The target is large ribosomal subunit protein uL30 from Xanthomonadales.

Target sequence: MAKTKATAAKTIRVRLFKSINGCQERHRVSVRALGLRKLNDVRELVDSPSVRGLVNQVSYLVRIEESA

Starting antibody Fv, numbered sequentially along each chain: VH: EVQLVQSGAEVKKPGSSVKVSCKASGGTFIAFFISWVRQAPGQGLEWMGVIMVVLGKANYAQKFQGRVTITADESTSTAYMELSSLRSEDTAVYYCARLHPLYDYLDYWGQGTLVTVSS VL: NFMLTQPHSVSESPGKTVTISCTRSSGSIGSNTLQWYQQRPGSAPTTVIYEDSKRPSGVPDRFSGSIDSSSNSASLTISGLKTEDEADYYCQSVESYNGKSVFGGGTKLTVL

A model of the two together, with the target as the first chain:
């Protein structure tokens, strides 16, 4: 019998608002690590210092949006 | 420069659970996607699931949905795969592997962990 | 959900060319990226082709990959076949956004 757990963790919503084409490899790595690939992709990420650090590294490509 | 070192072989009884660890060194673990792939003796590779460490979220193959739990602990740079309700057909070598940070292939593999399920 | 079907075995003589097929059962082969892995007995797999036709560093150019939309299949072609190429070969489809994956059943390559 399978059971999934629902976990209520604080999250932030992030969007890739600018194309990653032509960006340095290290920035493309950071964007992919956030689960983002295409322009306008959105992800709900755990709100942690590590995650915010990744977002900050690529803040010119990725923005944090107010979650609903 | 990335290494994945797995826990040792296990012998389990039917109906029990196994939890295999995969400790990463090198690279930035929070940025890793870790896949789990198994291979029964004389059989092919079978994808079980993947965890995106940054999301704390795993995706599972439908065959294993409900029996497998994949987790990660950033503080120890370790991913885990737990398979429950073991049967003899779960006897296999279990691999962890990292999804390449830019491309869609598994670039570093653990050494494999033999799990034997027998009465 | 779909399956990737490979021939169970193929064989060919040294110096010749072999092609291993990987056919997708439903949906388009081009919807995901397609990888090829080589596995020798007792070892973890290694990548020989990724994203349809690209080679990782260190993989000789006699390994090539292609996609054929009309047959809904991928192919691994090994030219100038060497005895060390004798191994099991697996195709893998990867859904880029989430890493969801399917492996083919594998093909045993024998070099006669």
């Amino acid at each position: 019998m399978a059971k999934t757990k629902a976990t209520a963790a604080k999250t932030i919503r992030v969007r890739l608002f600018k194309s990653i084409n032509g960006c340095q490899e290290r920035h493309r790595v950071s964007v992919r690590a956030l689960g983002l690939r295409k322009l306008n992709d959105v992800r709900e990420l755990v709100d942690s210092p590590s995650v915010r650090g990744l977002v900050n590294q690529v803040s010119y490509l990725v923005r944090i949006e107010e979650s609903a | 420069e990335v290494q994945l070192v797995q826990s040792g072989a296990e012998v389990k009884k039917p109906g029990s659970s196994v939890k295999v660890s995969c400790k990463a060194s090198g690279g930035t673990f929070i940025a890793f996607f870790i896949s789990w792939v198994r291979q029964a003796p004389g059989q092919g590779l079978e994808w079980m699931g993947v965890i995106m460490v940054v999301l704390g979220k795993a995706n599972y193959a439908q065959k294993f949905q409900g029996r497998v739990t994949i987790t990660a602990d950033e503080s120890t740079s370790t991913a885990y795969m737990e398979l429950s309700s073991l049967r003899s057909e779960d006897t296999a070598v279990y691999y962890c592997a990292r999804l390449h940070p830019l491309y869609d292939y598994l670039d570093y593999w653990g050494q494999g962990t033999l799990v034997t399920v027998s009465s | 959900n779909f399956m990737l079907t490979q021939p169970h075995s193929v064989s060919e003589s040294p110096g010749k060319t072999v092609t291993i097929s990987c056919t997708r059962s439903s949906g388009s082969i081009g919807s995901n990226t397609l990888q090829w892995y080589q596995q020798r007995p007792g070892s973890a797999p290694t990548t020989v082709i990724y994203e349809d036709s690209k080679r990782p560093s260190g993989v000789p150019d006699r390994f090539s990959g292609s996609i054929d939309s009309s047959s809904n299949s991928a192919s691994l072609t090994i030219s100038g076949l060497k005895t060390e190429d004798e191994a099991d070969y697996y195709c893998q489809s990867v859904e880029s956004y989430n890493g969801k994956s399917v492996f083919g059943g594998g093909t045993k390559l024998t070099v006669l």

All structures and binding effects here are computed, and none has been tested experimentally.

Which tag fits a variant with VH V54D in CDR-H2 and VH H100W in CDR-H3: better, worse or tie? The starting antibody has no reliable pose, so the partners of Val54 and His100 are unknown. The prediction is worse, and the start remains the working design. The variant cannot be placed reliably either, so contacts offer no explanation.

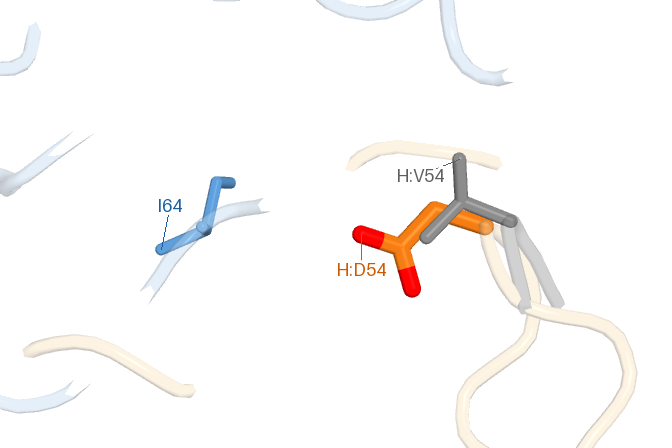
VH V54D near target Ile64, with the old binder laid onto the new pose, the old side chain gray, the new one orange and target residues blue. Each close-up shows one of several predicted models, with close polar atoms joined by dashes; only those that persist from model to model count as bonds in the text.

What do VH V54Y and VH L102V, at CDR-H2 and CDR-H3 positions with no established contacts, do to affinity? They are predicted to reduce it, and neither is kept. The pose stays uncertain, leaving open whether the larger Tyr54 or the shorter Val102 is responsible.

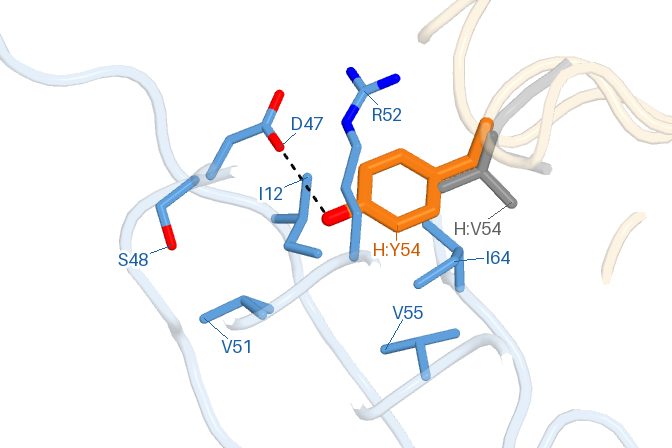
VH V54Y near target Asp47, Val51, Arg52 and Val55, with the old binder laid onto the new pose.

How does a variant with VL S96Q and Y97N, replacing CDR-L3 residues whose partners are unknown, compare with the working design? Its predicted affinity matches closely, and the working design stands. No dependable pose emerges, and these neutral amides seem to offer little together.

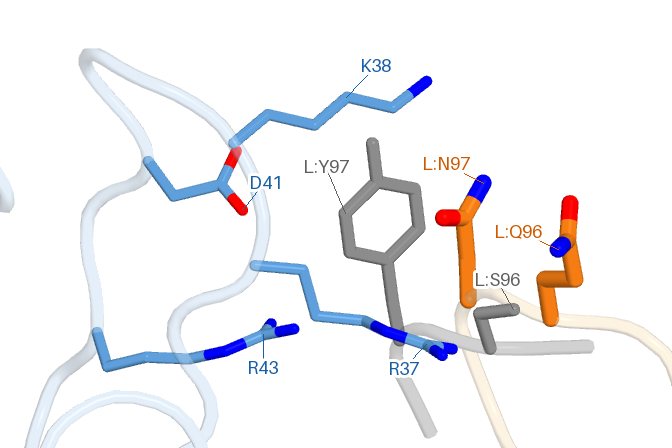
VL S96Q and Y97N near target Arg37, Lys38, Asp41 and Arg43.

After VH L99N and L102I, which replace CDR-H3 leucines with no assignable contacts, does the antibody bind more or less avidly? Less avidly, the prediction suggests, so both leucines stay. Asn99 adds polarity and Ile102 branches nearer the backbone, but without a settled pose the cause is unclear.

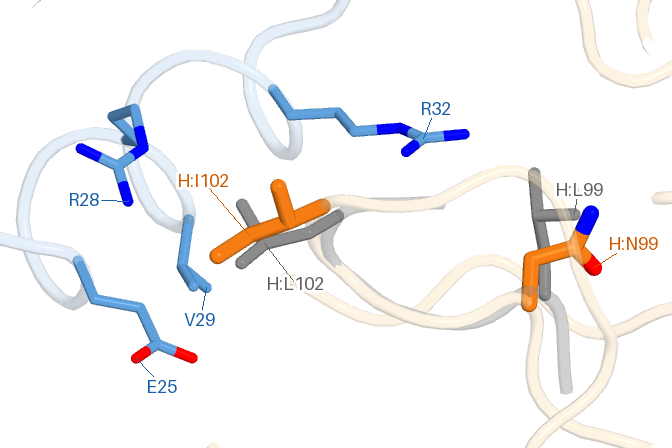
VH L99N and L102I near target Glu25, Arg28, Val29 and Arg32.

Do VH L102M and VL S96W, again at positions with unknown partners, leave binding intact? No, they impair predicted binding and are set aside. The placement remains too doubtful to show how either the flexible methionine or the bulky tryptophan fits.

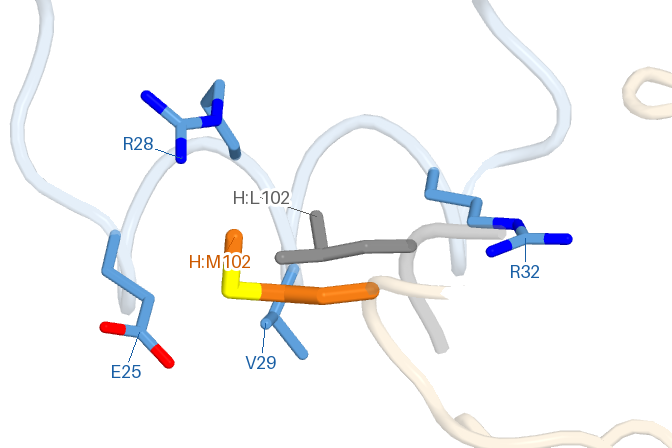
VH L102M near target Glu25, Arg28, Val29 and Arg32.

Where does a variant with VH M52F in CDR-H2 and VL Y97E in CDR-L3 stand relative to the working design? Neither Met52 nor Tyr97 has established contacts. The variant is far ahead in predicted binding and becomes the working design.

A credible pose now appears. VH Phe52 makes no lasting target contact, while VL Glu97 grazes target Arg37 and Arg43. A negative charge plausibly suits these arginines, though the trial does not separate the replacements.

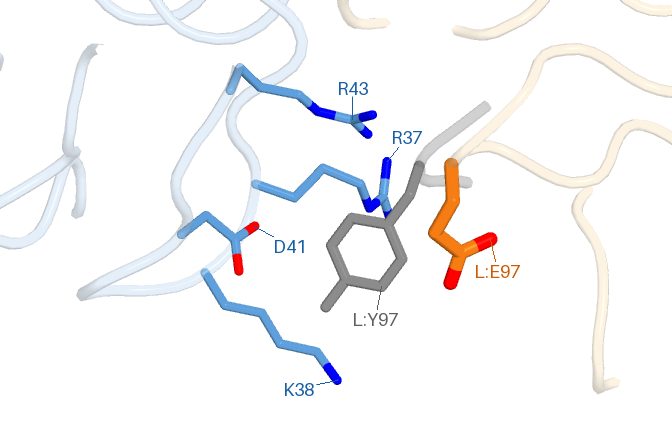
VL Y97E near target Arg37, Lys38, Asp41 and Arg43.

Is a variant with VH L55R and Y103F better, worse or tied? Leu55 in CDR-H2 brushes target residues Arg43 through Val46, while Tyr103 in CDR-H3 lies against target Glu25 and hydrogen-bonds to it. The prediction is far worse, and the pair is dropped. The pose becomes unreliable again. VH Phe103 lacks the hydrogen-bonding hydroxyl, and VH Arg55 may be repelled by target Arg43, so either could contribute.

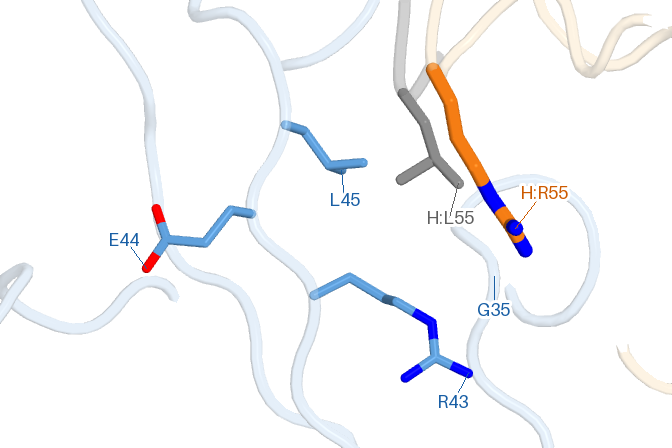
VH L55R near target Gly35, Arg43, Glu44 and Leu45.

What happens to affinity with VH A31T and V54A? Ala31 in CDR-H1 lightly touches target Ala33 and Leu54. VH Val54 rests against target Leu34, Leu45 and Val51, and its backbone hydrogen-bonds to that of target Val46. Predicted affinity rises, and both replacements join the working design.

VH Thr31 now sits against target Val29, Ala33 and Leu54, while VH Ala54 only skims target Ala33, Leu45, Val51 and Leu54. The pose shifts, bringing VH Ile30 from target Val51 to Leu54, VH Pro101 from target Arg32 and Ala33 to Val29, and VH Leu55 onto target Gly35. Slightly more bulk at VH 31 and less at VH 54 may together seat the loops better against the target's helices.

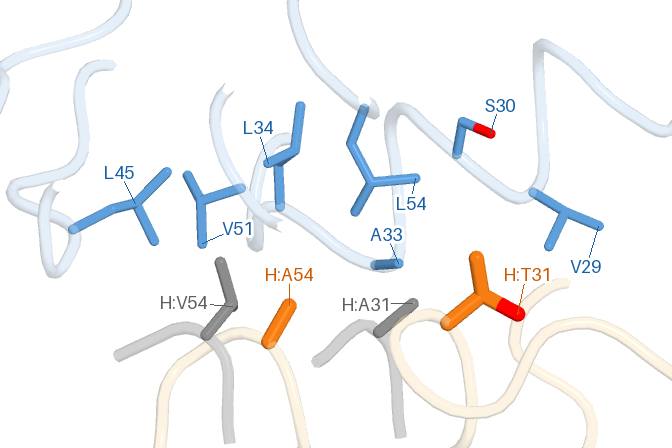
VH A31T and V54A near target Val29, Ala33, Leu34, Leu45, Val51 and Leu54.

How do VH F33W and VL E97Y together compare with the working design? Phe33 in CDR-H1 leans on target Ala33, while VL Glu97 lies against target Arg37 and forms a salt bridge with target Arg43. The variant falls short in predicted affinity and is not kept.

In a shifted pose, VH Trp33 meets target Gly35. VL Tyr97 contacts target Asp41 and Arg43, hydrogen-bonding to the target's Val42 backbone and, through its own backbone, to Arg43. VH Asp104 gains a salt bridge to target Arg32. These gains apparently fail to offset losses that include the Glu97 salt bridge and the hydrogen bond from VH Tyr103 to target Glu25.

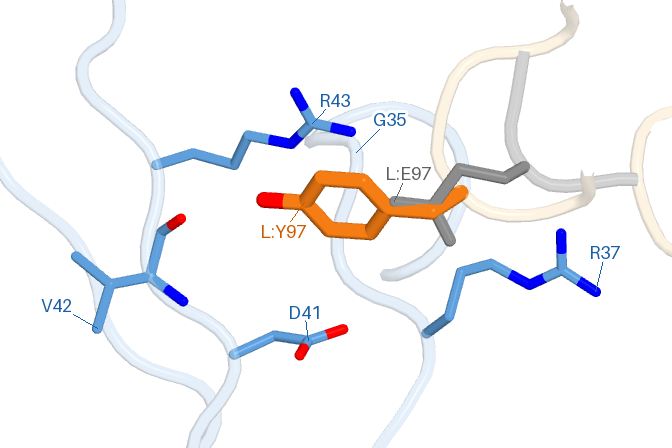
VL E97Y near target Arg37, Asp41, Val42 and Arg43.

With VH I30A and L55F, is binding more or less avid? Ile30 in CDR-H1 rests on target Ser50 and Leu54, and VH Leu55 on target Gly35 and Leu45. Binding is computed to be less avid, so the working design stays. VH Ala30 only just reaches target Ala33 and Ser50, while VH Phe55 keeps the leucine's partners and adds target Arg43. Lost hydrophobic contact with target Leu54 may outweigh anything the ring adds.

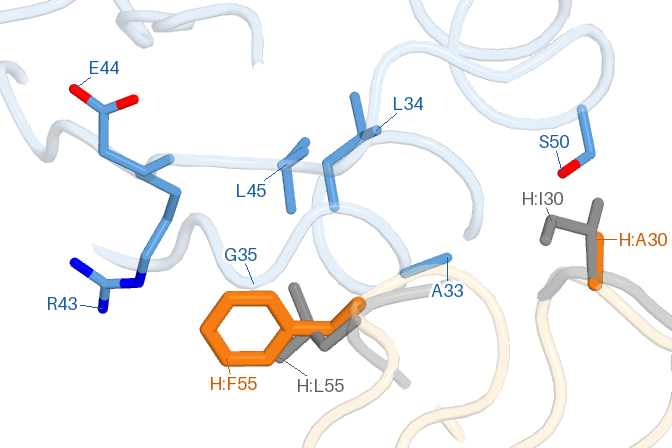
VH I30A and L55F near target Ala33, Gly35, Arg43, Leu45 and Ser50.

Is binding preserved with VH Y103K and VL E97I? Tyr103 hydrogen-bonds to target Glu25, and Glu97 engages target Arg37 and Arg43. No, predicted binding is impaired, and neither is retained. VH Lys103 finds no consistent partner, despite a charge that could complement Glu25. VL Ile97 still lies against Arg37 but cannot form the salt bridge to Arg43. The missing polar interactions are a likely cause.

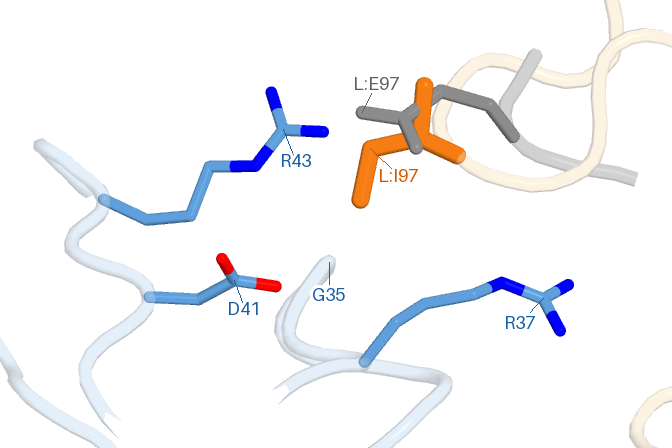
VL E97I near target Gly35, Arg37, Asp41 and Arg43.

Where do VH A54V and L102W place the antibody relative to the working design? Ala54 skims target Ala33, Leu45, Val51 and Leu54, while Leu102 nestles against target Glu25, Arg28, Val29 and Arg32. The variant is far behind in predicted binding and is discarded. It has no trustworthy pose. Since an earlier design holds a pose with VH Val54, crowding by VH Trp102 is the likelier cause, although it is not tested alone.

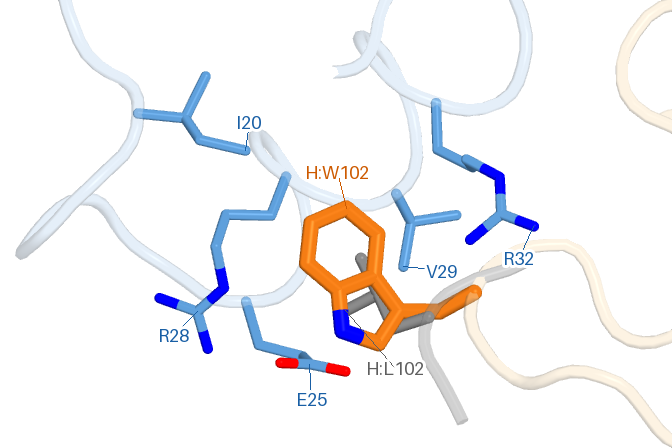
VH L102W near target Ile20, Glu25, Arg28, Val29 and Arg32.

Do VH I30V and T31Y rate as better, worse or a tie? Ile30 contacts target Ser50 and Leu54, and Thr31 contacts target Val29, Ala33 and Leu54. They rate far worse in predicted binding, leaving the working design unchanged.

VH Val30 merely grazes target Ser50. VH Tyr31 keeps target Val29 and Leu54 and hydrogen-bonds to target Gln57, but the pose moves, parting VH Leu55 from target Gly35 and VH Leu102 from target Arg32. The large ring may displace the loops while the shorter valine gives up packing.

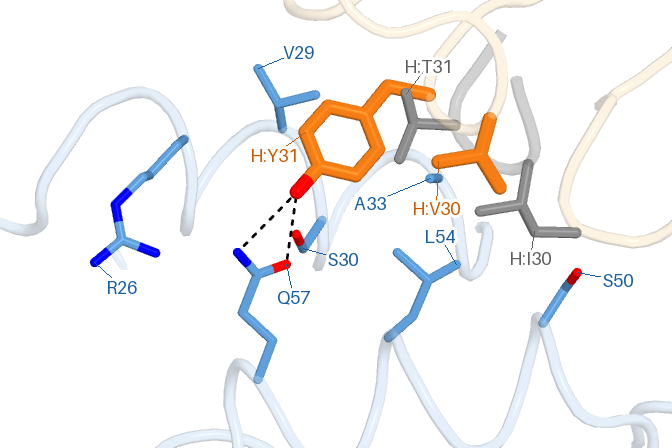
VH I30V and T31Y near target Val29, Ala33, Ser50, Leu54 and Gln57.

What effect do VH T31L and L55A have on affinity? Thr31 sits against target Val29, Ala33 and Leu54, and Leu55 against target Gly35 and Leu45. They sharply reduce predicted affinity and are not carried forward.

VH Leu31 keeps the threonine's partners, but VH Ala55 scarcely reaches target Ala33 and Leu45. The shifted pose gains salt bridges to target Arg32 and Lys38, yet VH Leu102 leaves Arg32 and VH Tyr103 leaves target Glu25. Redistributing bulk this way may unseat CDR-H3.

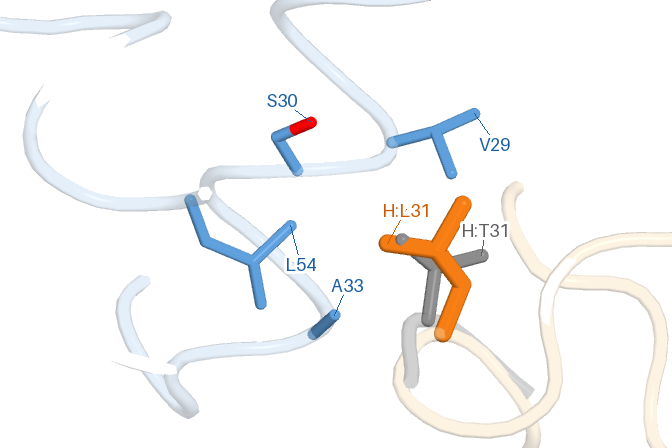
VH T31L near target Val29, Ser30, Ala33 and Leu54.

After VH F52R and G56V, which replace CDR-H2 residues with no persistent target contact, does the antibody bind more or less avidly? More avidly, by prediction, and both enter the working design.

VH Val56 brushes target Val46. VH Leu55 trades target Leu45 for Leu34, and VH Thr31 loses its packing against target Val29. VH Arg52 and Lys57 both lie near the positively charged target Arg43, which would normally be unfavorable. The contacts do not explain this gain.

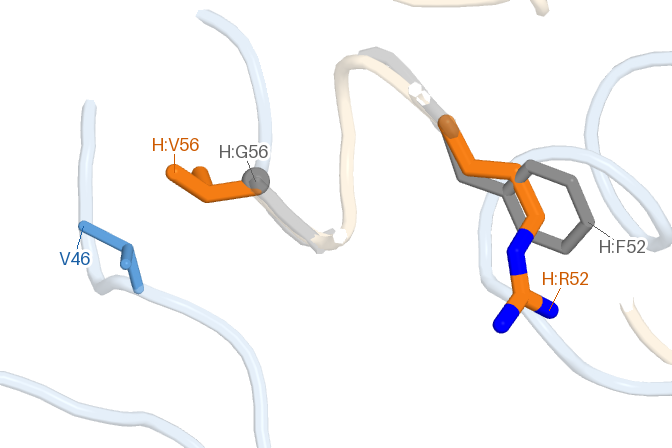
VH F52R and G56V near target Val46.

The best design overall carries VH A31T, M52R, V54A and G56V with VL Y97E. It has a confidently modeled interface and is predicted to bind far better than the start.

Its sequence is: VH: EVQLVQSGAEVKKPGSSVKVSCKASGGTFITFFISWVRQAPGQGLEWMGVIRVALVKANYAQKFQGRVTITADESTSTAYMELSSLRSEDTAVYYCARLHPLYDYLDYWGQGTLVTVSS VL: NFMLTQPHSVSESPGKTVTISCTRSSGSIGSNTLQWYQQRPGSAPTTVIYEDSKRPSGVPDRFSGSIDSSSNSASLTISGLKTEDEADYYCQSVESENGKSVFGGGTKLTVL

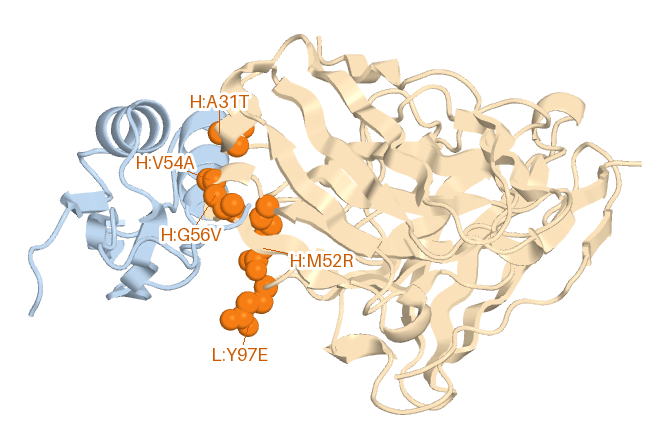
The whole final complex, with the target pale blue, the binder pale orange and side chains that differ from the start as orange spheres.

The predictions favor hydrophobic packing on this target's helices, with polar contacts around it, though paired replacements make each preference an inference. In CDR-H1, they favor Ile30 and a compact Thr31 against target Leu54, with VH Thr31 and Phe33 covering target Ala33. In CDR-H3, Pro101 meets target Val29, Leu102 fits along the target helix from Glu25 to Arg32, and Tyr103 offers a ring and hydroxyl to target Glu25.

In CDR-H2, they favor a small Ala54, a medium-sized Leu55 against target Leu34, Gly35 and Arg43, and the unexplained pairing of VH Arg52 with Val56. An acidic VL Glu97 suits the basic patch around target Arg37. Hydrogen bonds from the VL Ser96 backbone to that arginine, and from VH framework Glu74 to target Ser50, complete the interface.

The predictions argue against large side chains at VH 31 or 54, shortening VH Ile30, and replacing VH Leu55, Leu102, Tyr103 or VL Glu97. They also give little reason to pursue new hydrogen bonds or salt bridges that come at the cost of the CDR-H3 contacts.